A leucine on a target helix lay at the centre of this site, with side chains from all three CDRs of the starting nanobody gathered around it. The target was a cyclic nucleotide-binding domain-containing protein from Flavobacteriales, possibly a single domain of it.

Target sequence: MLRSLGVFSDFELQLFNQNIETKIFEKNEVLLSEGEISKSIFFIKTGALFQFQKIDDEEKIIDLNIQNDWVFNFDSLTNQIPSNTIIKAFAKSEVLELKLESLHKLISISQNFLQLNKIFNSLSAKIHIYDSNLNPTEKYNYLLKNKSQIIKIFPLNMIASYLKMRQETLSRVRANVIF

Starting nanobody: EVQLVESGGGLVQAGDSLRLSCTASGRTDDIKIMAWFRQAPGKEREFVSVIILVDGSADYADSVRGRFSISADSAKNTVYLQMNSLKPEDTAVYYCAVIEVGLDTKRRDQSWAAHWGQGTQVTVSS

Folding the sequences together gives this model.
């Protein structure tokens, strides 16, 4: 986990491990509430999380997260403003929590912990689906190529919301494979 | 590299059933889509069936729909083609293929096949 983010000494690895907390979340438990100011980033050891926004009484999926994903609300975390999203456990999940104050503390001890900024690189990959002019088939193929376990784990309606298409459209895209 | 080995071909009579297998070996981690194609003597290779391994979603050529069934056993890296109610026109060499996933992948199109097996002969006598 930490070594995927950069090069760290054994001492720095121990400092990091002393500043993370393991938590278990049951299905449907909330990790970040709407209106809460985010103070932590999360890493999924096992299980699955999802992030959504309530708009006009609809739950719009922002992200679907699986094992080895980092999960956070970037705007709330970095700007210390109330979150417009909710982070929830989709299944029983073992999660590592890194508090923002712990991140700042680690950086103050060693500038090598600036390498932890690579956690936020995942935003670029997720933004690709939102910012491109991909048609529904291309969106599905992108997910199949890069994050196929999302297709296995999450129900059709959540995947459709995540890909910004109607559930019936996603069904037709998948049915094209069948036919 | 990826290697595909077909098996299960043979000589059968019209109306019989036959089960083909295709086992993938080598670098199989990125295999997402597998397919069967067939080529009859003197004809071009044609699509038979395709499966998305992650969820088992399948598609079939109209000529085999309702008679053929594709399935996968991911623990064995193996894809199966169950062929029921076989007809003489099903006589062909059957090829297993891995279909490359890109944004504009055409899953029924052999030009998107990245790897092929050597084929297995199926002969259906009347």
């Amino acid at each position: 986990m930490l070594r995927s983010l950069g090069v760290f000494s054994d001492f720095e690895l121990q400092l990091f491990n002393q500043n993370i907390e393991t938590k278990i979340f049951e299905k449907n438990e909330v990790l970040l509430s709407e209106g809460e100011i985010s103070k932590s980033i999360f890493f999924i050891k096992t299980g699955a999380l999802f992030q959504f926004q309530k708009i006009d009484d609809e739950e719009k999926i922002i992200d679907l997260n699986i094992q080895n994903d980092w999960v956070f609300n970037f705007d709330s975390l970095t700007n210390q403003i109330p979150s417009n999203t909710i982070i929830k456990a989709f299944a029983k999940s073992e999660v590592l929590e890194l508090k923002l104050e712990s991140l700042h503390k680690l950086i103050s001890i060693s500038q090598n912990f600036l390498q932890l900024n690579k956690i936020f690189n995942s935003l670029s990959a997720k933004i690709h689906i939102y910012d491109s002019n991909l048609n529904p088939t291309e969106k599905y193929n992108y997910l199949l190529k890069n994050k196929s376990q999302i297709i296995k784990i999450f129900p059709l309606n959540m995947i459709a919301s995540y890909l910004k298409m109607r559930q019936e459209t996603l069904s037709r895209v998948r049915a094209n494979v069948i036919f | 590299e990826v290697q595909l080995v077909e098996s299960g071909g043979g000589l059968v009579q019209a109306g019989d059933s036959l089960r083909l297998s295709c086992t993938a070996s080598g670098r199989t981690d990125d295999i997402k889509i597998m397919a069967w194609f067939r080529q009859a003597p003197g004809k071009e290779r044609e699509f038979v069936s395709v499966i998305i391994l992650v969820d088992g979603s399948a598609d079939y050529a109209d000529s085999v729909r309702g008679r053929f069934s594709i399935s996968a056993d991911s623990a064995k890296n193996t894809v199966y083609l169950q062929m029921n109610s076989l007809k003489p026109e099903d006589t062909a060499v059957y090829y297993c293929a891995v279909i490359e996933v890109g944004l504009d992948t055409k899953r029924r199109d052999q030009s998107w096949a990245a790897h092929w097996g050597q084929g297995t002969q199926v002969t259906v006598s009347s």

Structures and outcomes were computed, not measured: each binding change reflects how a structure prediction model rated that variant's interface. Numbering runs sequentially along each chain.

That leucine, target L144, met binder K32, I33, I52 and V101. Each design was made from, and compared with, the best so far, called the reference.

## Design 1

I33Y/I52W/D59V sharply reduced predicted binding. Binder I33 and I52 had rested against target L144, while D59 only grazed target N176 and F179. Two large aromatics may have crowded the leucine, but the variant could not be placed reliably, so its contacts were unknown.

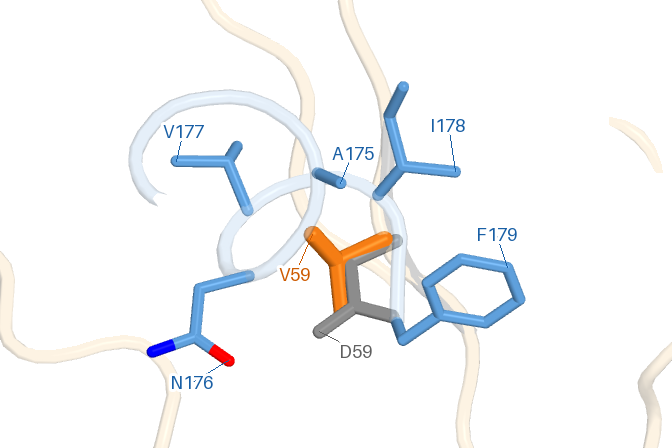
D59V overlaid on the reference pose near target N176 and F179, with the old side chain gray, the new one orange and target residues blue. Dashes in these pictures mark polar contacts in a single prediction; some don't hold up in repeat predictions, and the text doesn't count them.

## Design 2

With V54Q/D55T/S57G in CDR2, predicted affinity was much lower. Binder V54 had packed against target I151 and K152, D55 had formed a salt bridge with target R174, and S57 had brushed that arginine. No dependable pose emerged; losing both a nonpolar contact and the charge pair was a plausible cause.

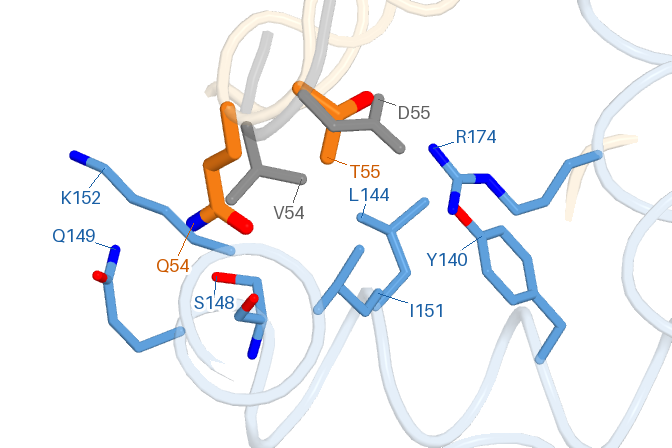
V54Q/D55T on the reference pose, with target I151, K152 and R174.

## Design 3

The calculation strongly disfavored A58T/D59E/G102Y. Binder A58 had no lasting contact, D59 was peripheral, and G102 only skimmed target N141. These contacts did not explain why the pose became uncertain, though replacing glycine could have restricted the CDR3 backbone.

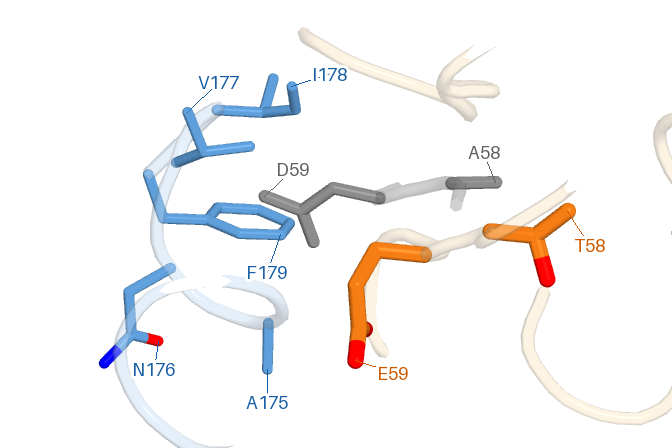
A58T/D59E beside target A175 to F179.

## Design 4

Predicted affinity decreased steeply with I33V/I52S/R108E. Both binder isoleucines on target L144 became smaller, and R108, which had lain against target F179, reversed its charge. Thinner hydrophobic cover may have mattered, but there was no trustworthy pose to inspect.

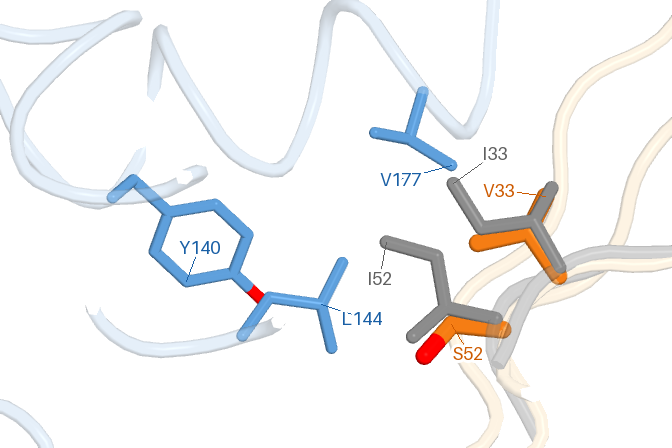
I33V/I52S on the reference pose, with target Y140, L144 and V177.

## Design 5

V54R/A58T/R107K was predicted to diminish binding greatly. Binder V54 had touched target K152, so arginine there risked repulsion. Lysine at binder position 107 kept the charge but perhaps not the geometry of R107's hydrogen bond to target N141. The variant's placement was too doubtful to check either idea.

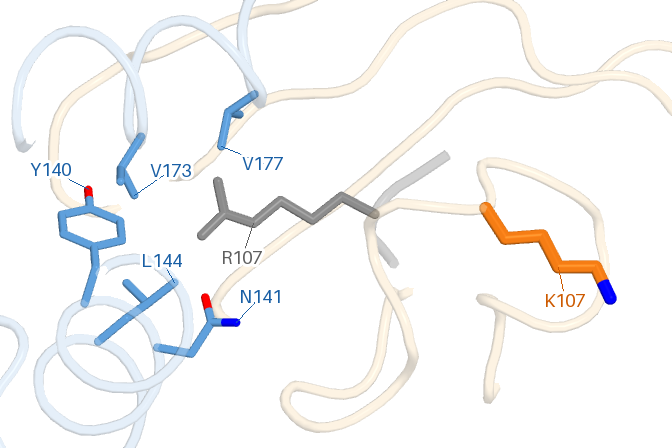
R107K on the reference pose, near target N141 and V177.

## Design 6

V50F/A58T/D59L left predicted affinity far lower. Neither V50 nor A58 of the binder had steadily touched the target, and D59 barely reached it. The complex became poorly defined, for reasons the old contacts did not reveal.

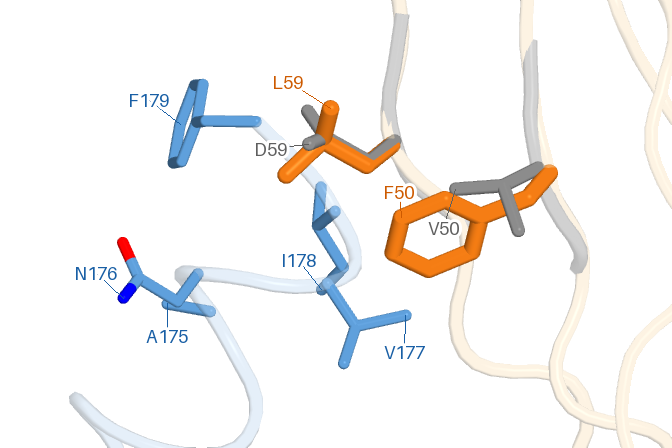
V50F/D59L on the reference pose, beside target A175 to F179.

## Design 7

A58I/T105R/R107K was heavily disfavored by the calculation. Binder T105 had grazed target N141, R107's hydrogen-bonding partner, so two edits fell around one amide. They may have disturbed that polar patch, although no credible pose was available to show it.

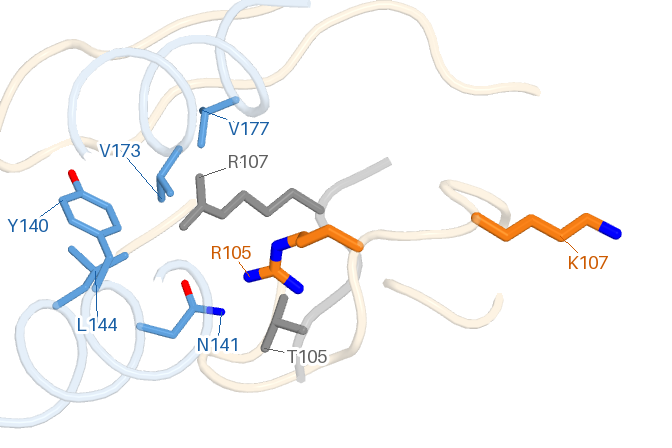
T105R/R107K on the reference pose, with target Y140, N141 and L144.

## Design 8

For I33R/T105M/R108Q, predicted binding was greatly reduced. A charged side chain replaced binder I33 beside the nonpolar target L144, where shedding water would probably be costly. The binder also lost the arginine that had met target F179, and it found no convincing placement.

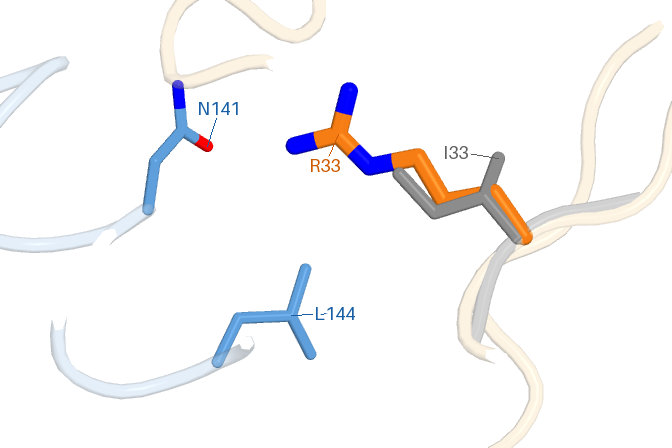
I33R on the reference pose, near target N141 and L144.

## Design 9

D59R/V101F/L103Q brought a large decrease in predicted affinity. Binder V101 had nestled among target N141, L144 and K145. L103 had packed against target L134, E138 and Y142, with a backbone hydrogen bond to N141. Phenylalanine may have been too bulky and glutamine too polar, but the new contacts could not be established.

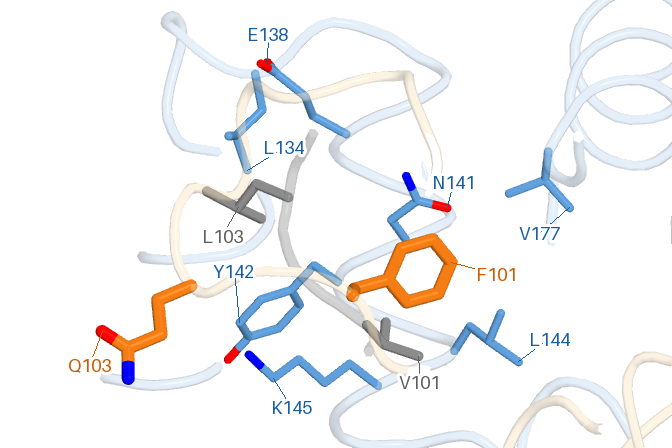
V101F/L103Q with target L134, E138, N141, L144 and K145.

## Design 10

Predicted binding fell steeply with D55N/V101F/G102T. Asparagine kept roughly the shape of binder D55 but lacked its charge for target R174. As in design 9, a ring replaced the compact V101 beside target L144 and the pose was unreliable, though neither design isolated that edit.

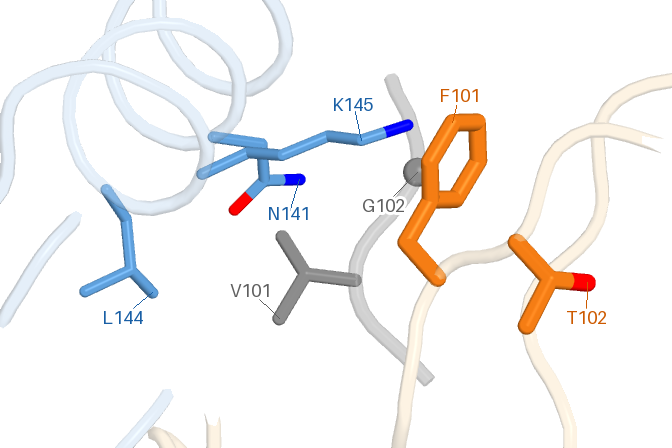
V101F/G102T on the reference pose, against target N141, L144 and K145.

## Design 11

V54Y/D55S/G102K gave a much lower predicted affinity. The binder lost its acidic partner for target R174, gained bulk beside target I151 and K152, and gave up its flexible glycine near target N141. Any of these could have left it without a well-defined pose.

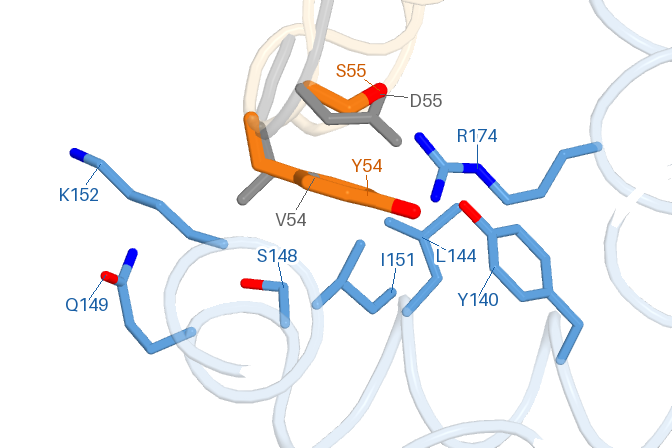
V54Y/D55S on the reference pose, with target I151, K152 and R174.

## Design 12

The calculation disfavored V54E/D59S/R107L by a wide margin. Binder E54 might in principle have paired with target K152, but no reliable pose supported that. It was probably a poorer neighbour than valine for target I151, while binder L107 had no side-chain donor for target N141.

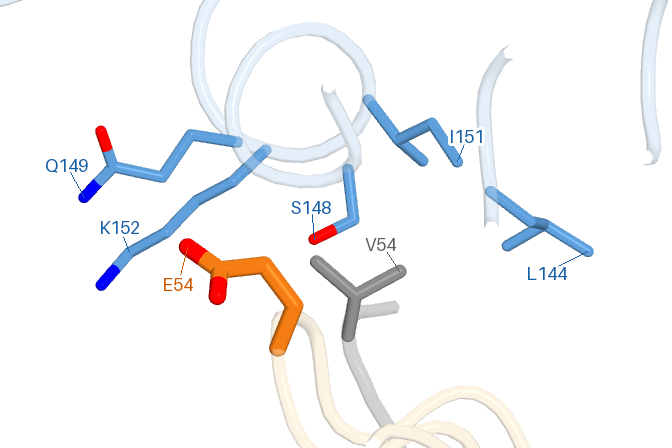
V54E near target S148, I151 and K152.

## Design 13

I52L/D59N/G102S markedly reduced predicted binding. Of these binder residues, only I52 had made substantial contact, with target L144. The contacts offered little explanation for such mild substitutions leaving the pose unresolved.

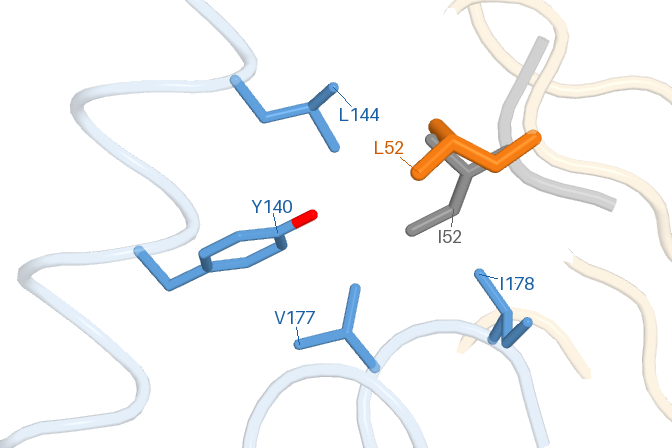
I52L with target Y140, L144, V177 and I178.

## Design 14

S57Y/A58L/L103F was predicted to diminish binding severely. Binder L103 had fitted against target L134, E138 and Y142, and S57 had skimmed target R174. Rigid rings may have fitted poorly at either spot, but the new arrangement was uncertain. The starting nanobody was still the reference.

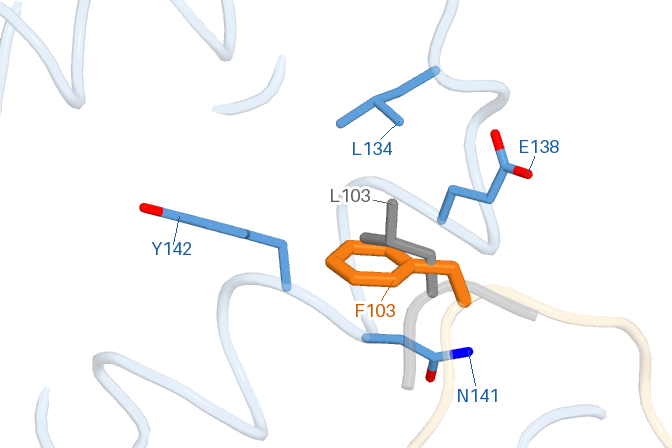
L103F among target L134, E138, N141 and Y142.

## Design 15

K32R/T105V/R107P improved predicted binding and became the reference. Binder K32 had touched target L144 and hydrogen-bonded to S148. R32 kept both interactions, extended its packing to target K145 and S148, and hydrogen-bonded to the backbone of L144 and K145, a role suited to guanidinium's several donors. Binder P107 gave up the hydrogen bond to target N141 and rested on the nonpolar I178 and F179. V105 only grazed target N141 and V177.

The pose shifted too. Binder I33 and I52 left target L144, L103 left target Y142, and V50 and I52 met target I178. The arginine's hydrogen bonds and the new hydrophobic patch could both have helped; no edit was tested alone.

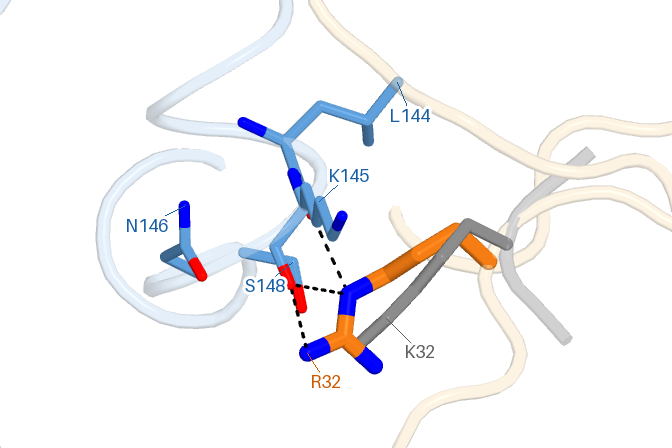
K32R with target L144, K145 and S148.

## Design 16

Against the new reference, D59I/G102L/R108H sharply decreased predicted affinity and was dropped. Binder D59 had by now settled against target I178, R108 lay on target F179, and G102 still skimmed target N141. Isoleucine looked a reasonable partner for I178, yet the variant had no dependable pose. Losing the glycine or the arginine may have outweighed any benefit.

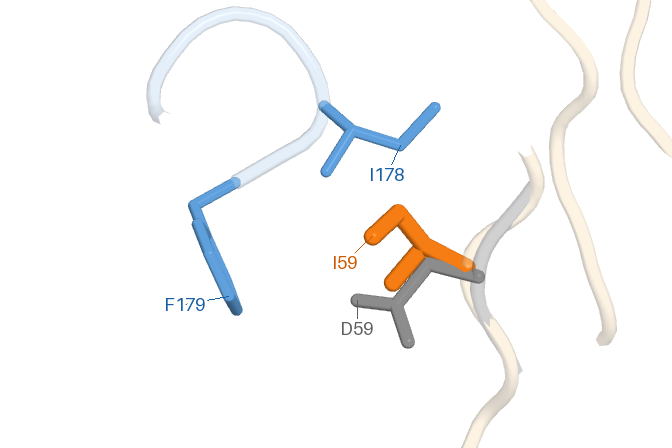
D59I on the reference pose, beside target I178 and F179.

## Design 17

Predicted affinity increased with M34V/S57R/W112F, and all three edits were kept. Binder S57 had only brushed target I178, whereas R57 lay against target R174 and hydrogen-bonded to its backbone. This brought two positive charges close, perhaps tolerably because binder D55 paired with R174.

Binder positions 34 and 112 had no steady contact before or after, making R57 the likeliest contributor, though indirect effects remained possible. Elsewhere, binder P107 traded target F179 for V177, I52 lost contact with V177, and R32 lost its hydrogen bond to target S148.

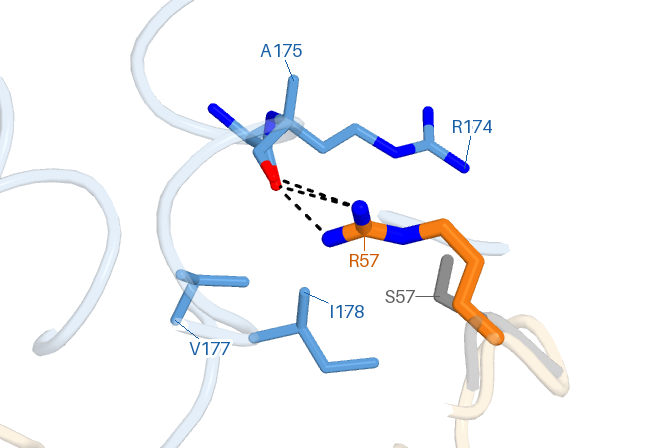
S57R with target R174, A175, V177 and I178.

## What the predictions favor

Design 17 was the best overall, carrying K32R/M34V/S57R/T105V/R107P/W112F. Its predicted binding was far better than the start's, although its interface was modelled with only moderate confidence.

Final nanobody: EVQLVESGGGLVQAGDSLRLSCTASGRTDDIRIVAWFRQAPGKEREFVSVIILVDGRADYADSVRGRFSISADSAKNTVYLQMNSLKPEDTAVYYCAVIEVGLDVKPRDQSFAAHWGQGTQVTVSS

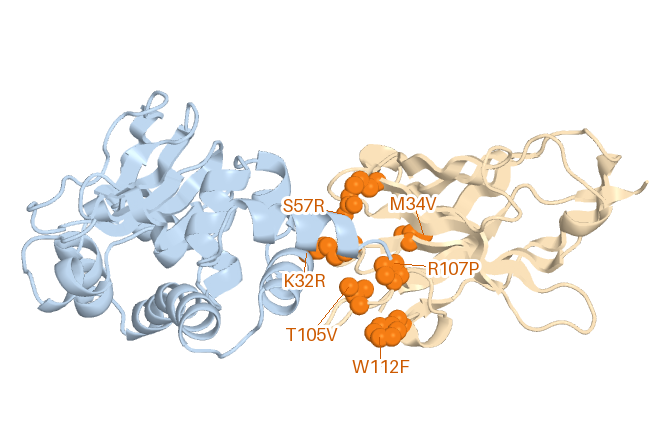
The final complex, with the target pale blue, the binder pale orange and side chains that differ from the start as orange spheres.

Because every design changed three residues, preferences at single positions are inferences. Along the target's E138 to K152 stretch, the predictions favor a binder arginine at 32 to reach the backbone of L144 and K145. Aliphatic side chains support it: V101 against target N141, L144 and K145, V54 against S148, I151 and K152, and L103 against E138.

Near the target's C-terminus, they favor binder D55 for the salt bridge to R174, with R57 reaching that residue's backbone. Binder V50, I52, D59 and P107 gather around target I178, offering it a mostly nonpolar surface.

The predictions argue against neutralizing binder D55, replacing G102, putting large or charged residues at 54, or introducing aromatics at 33, 52, 101 or 103. Every design with one of those changes had much lower predicted affinity.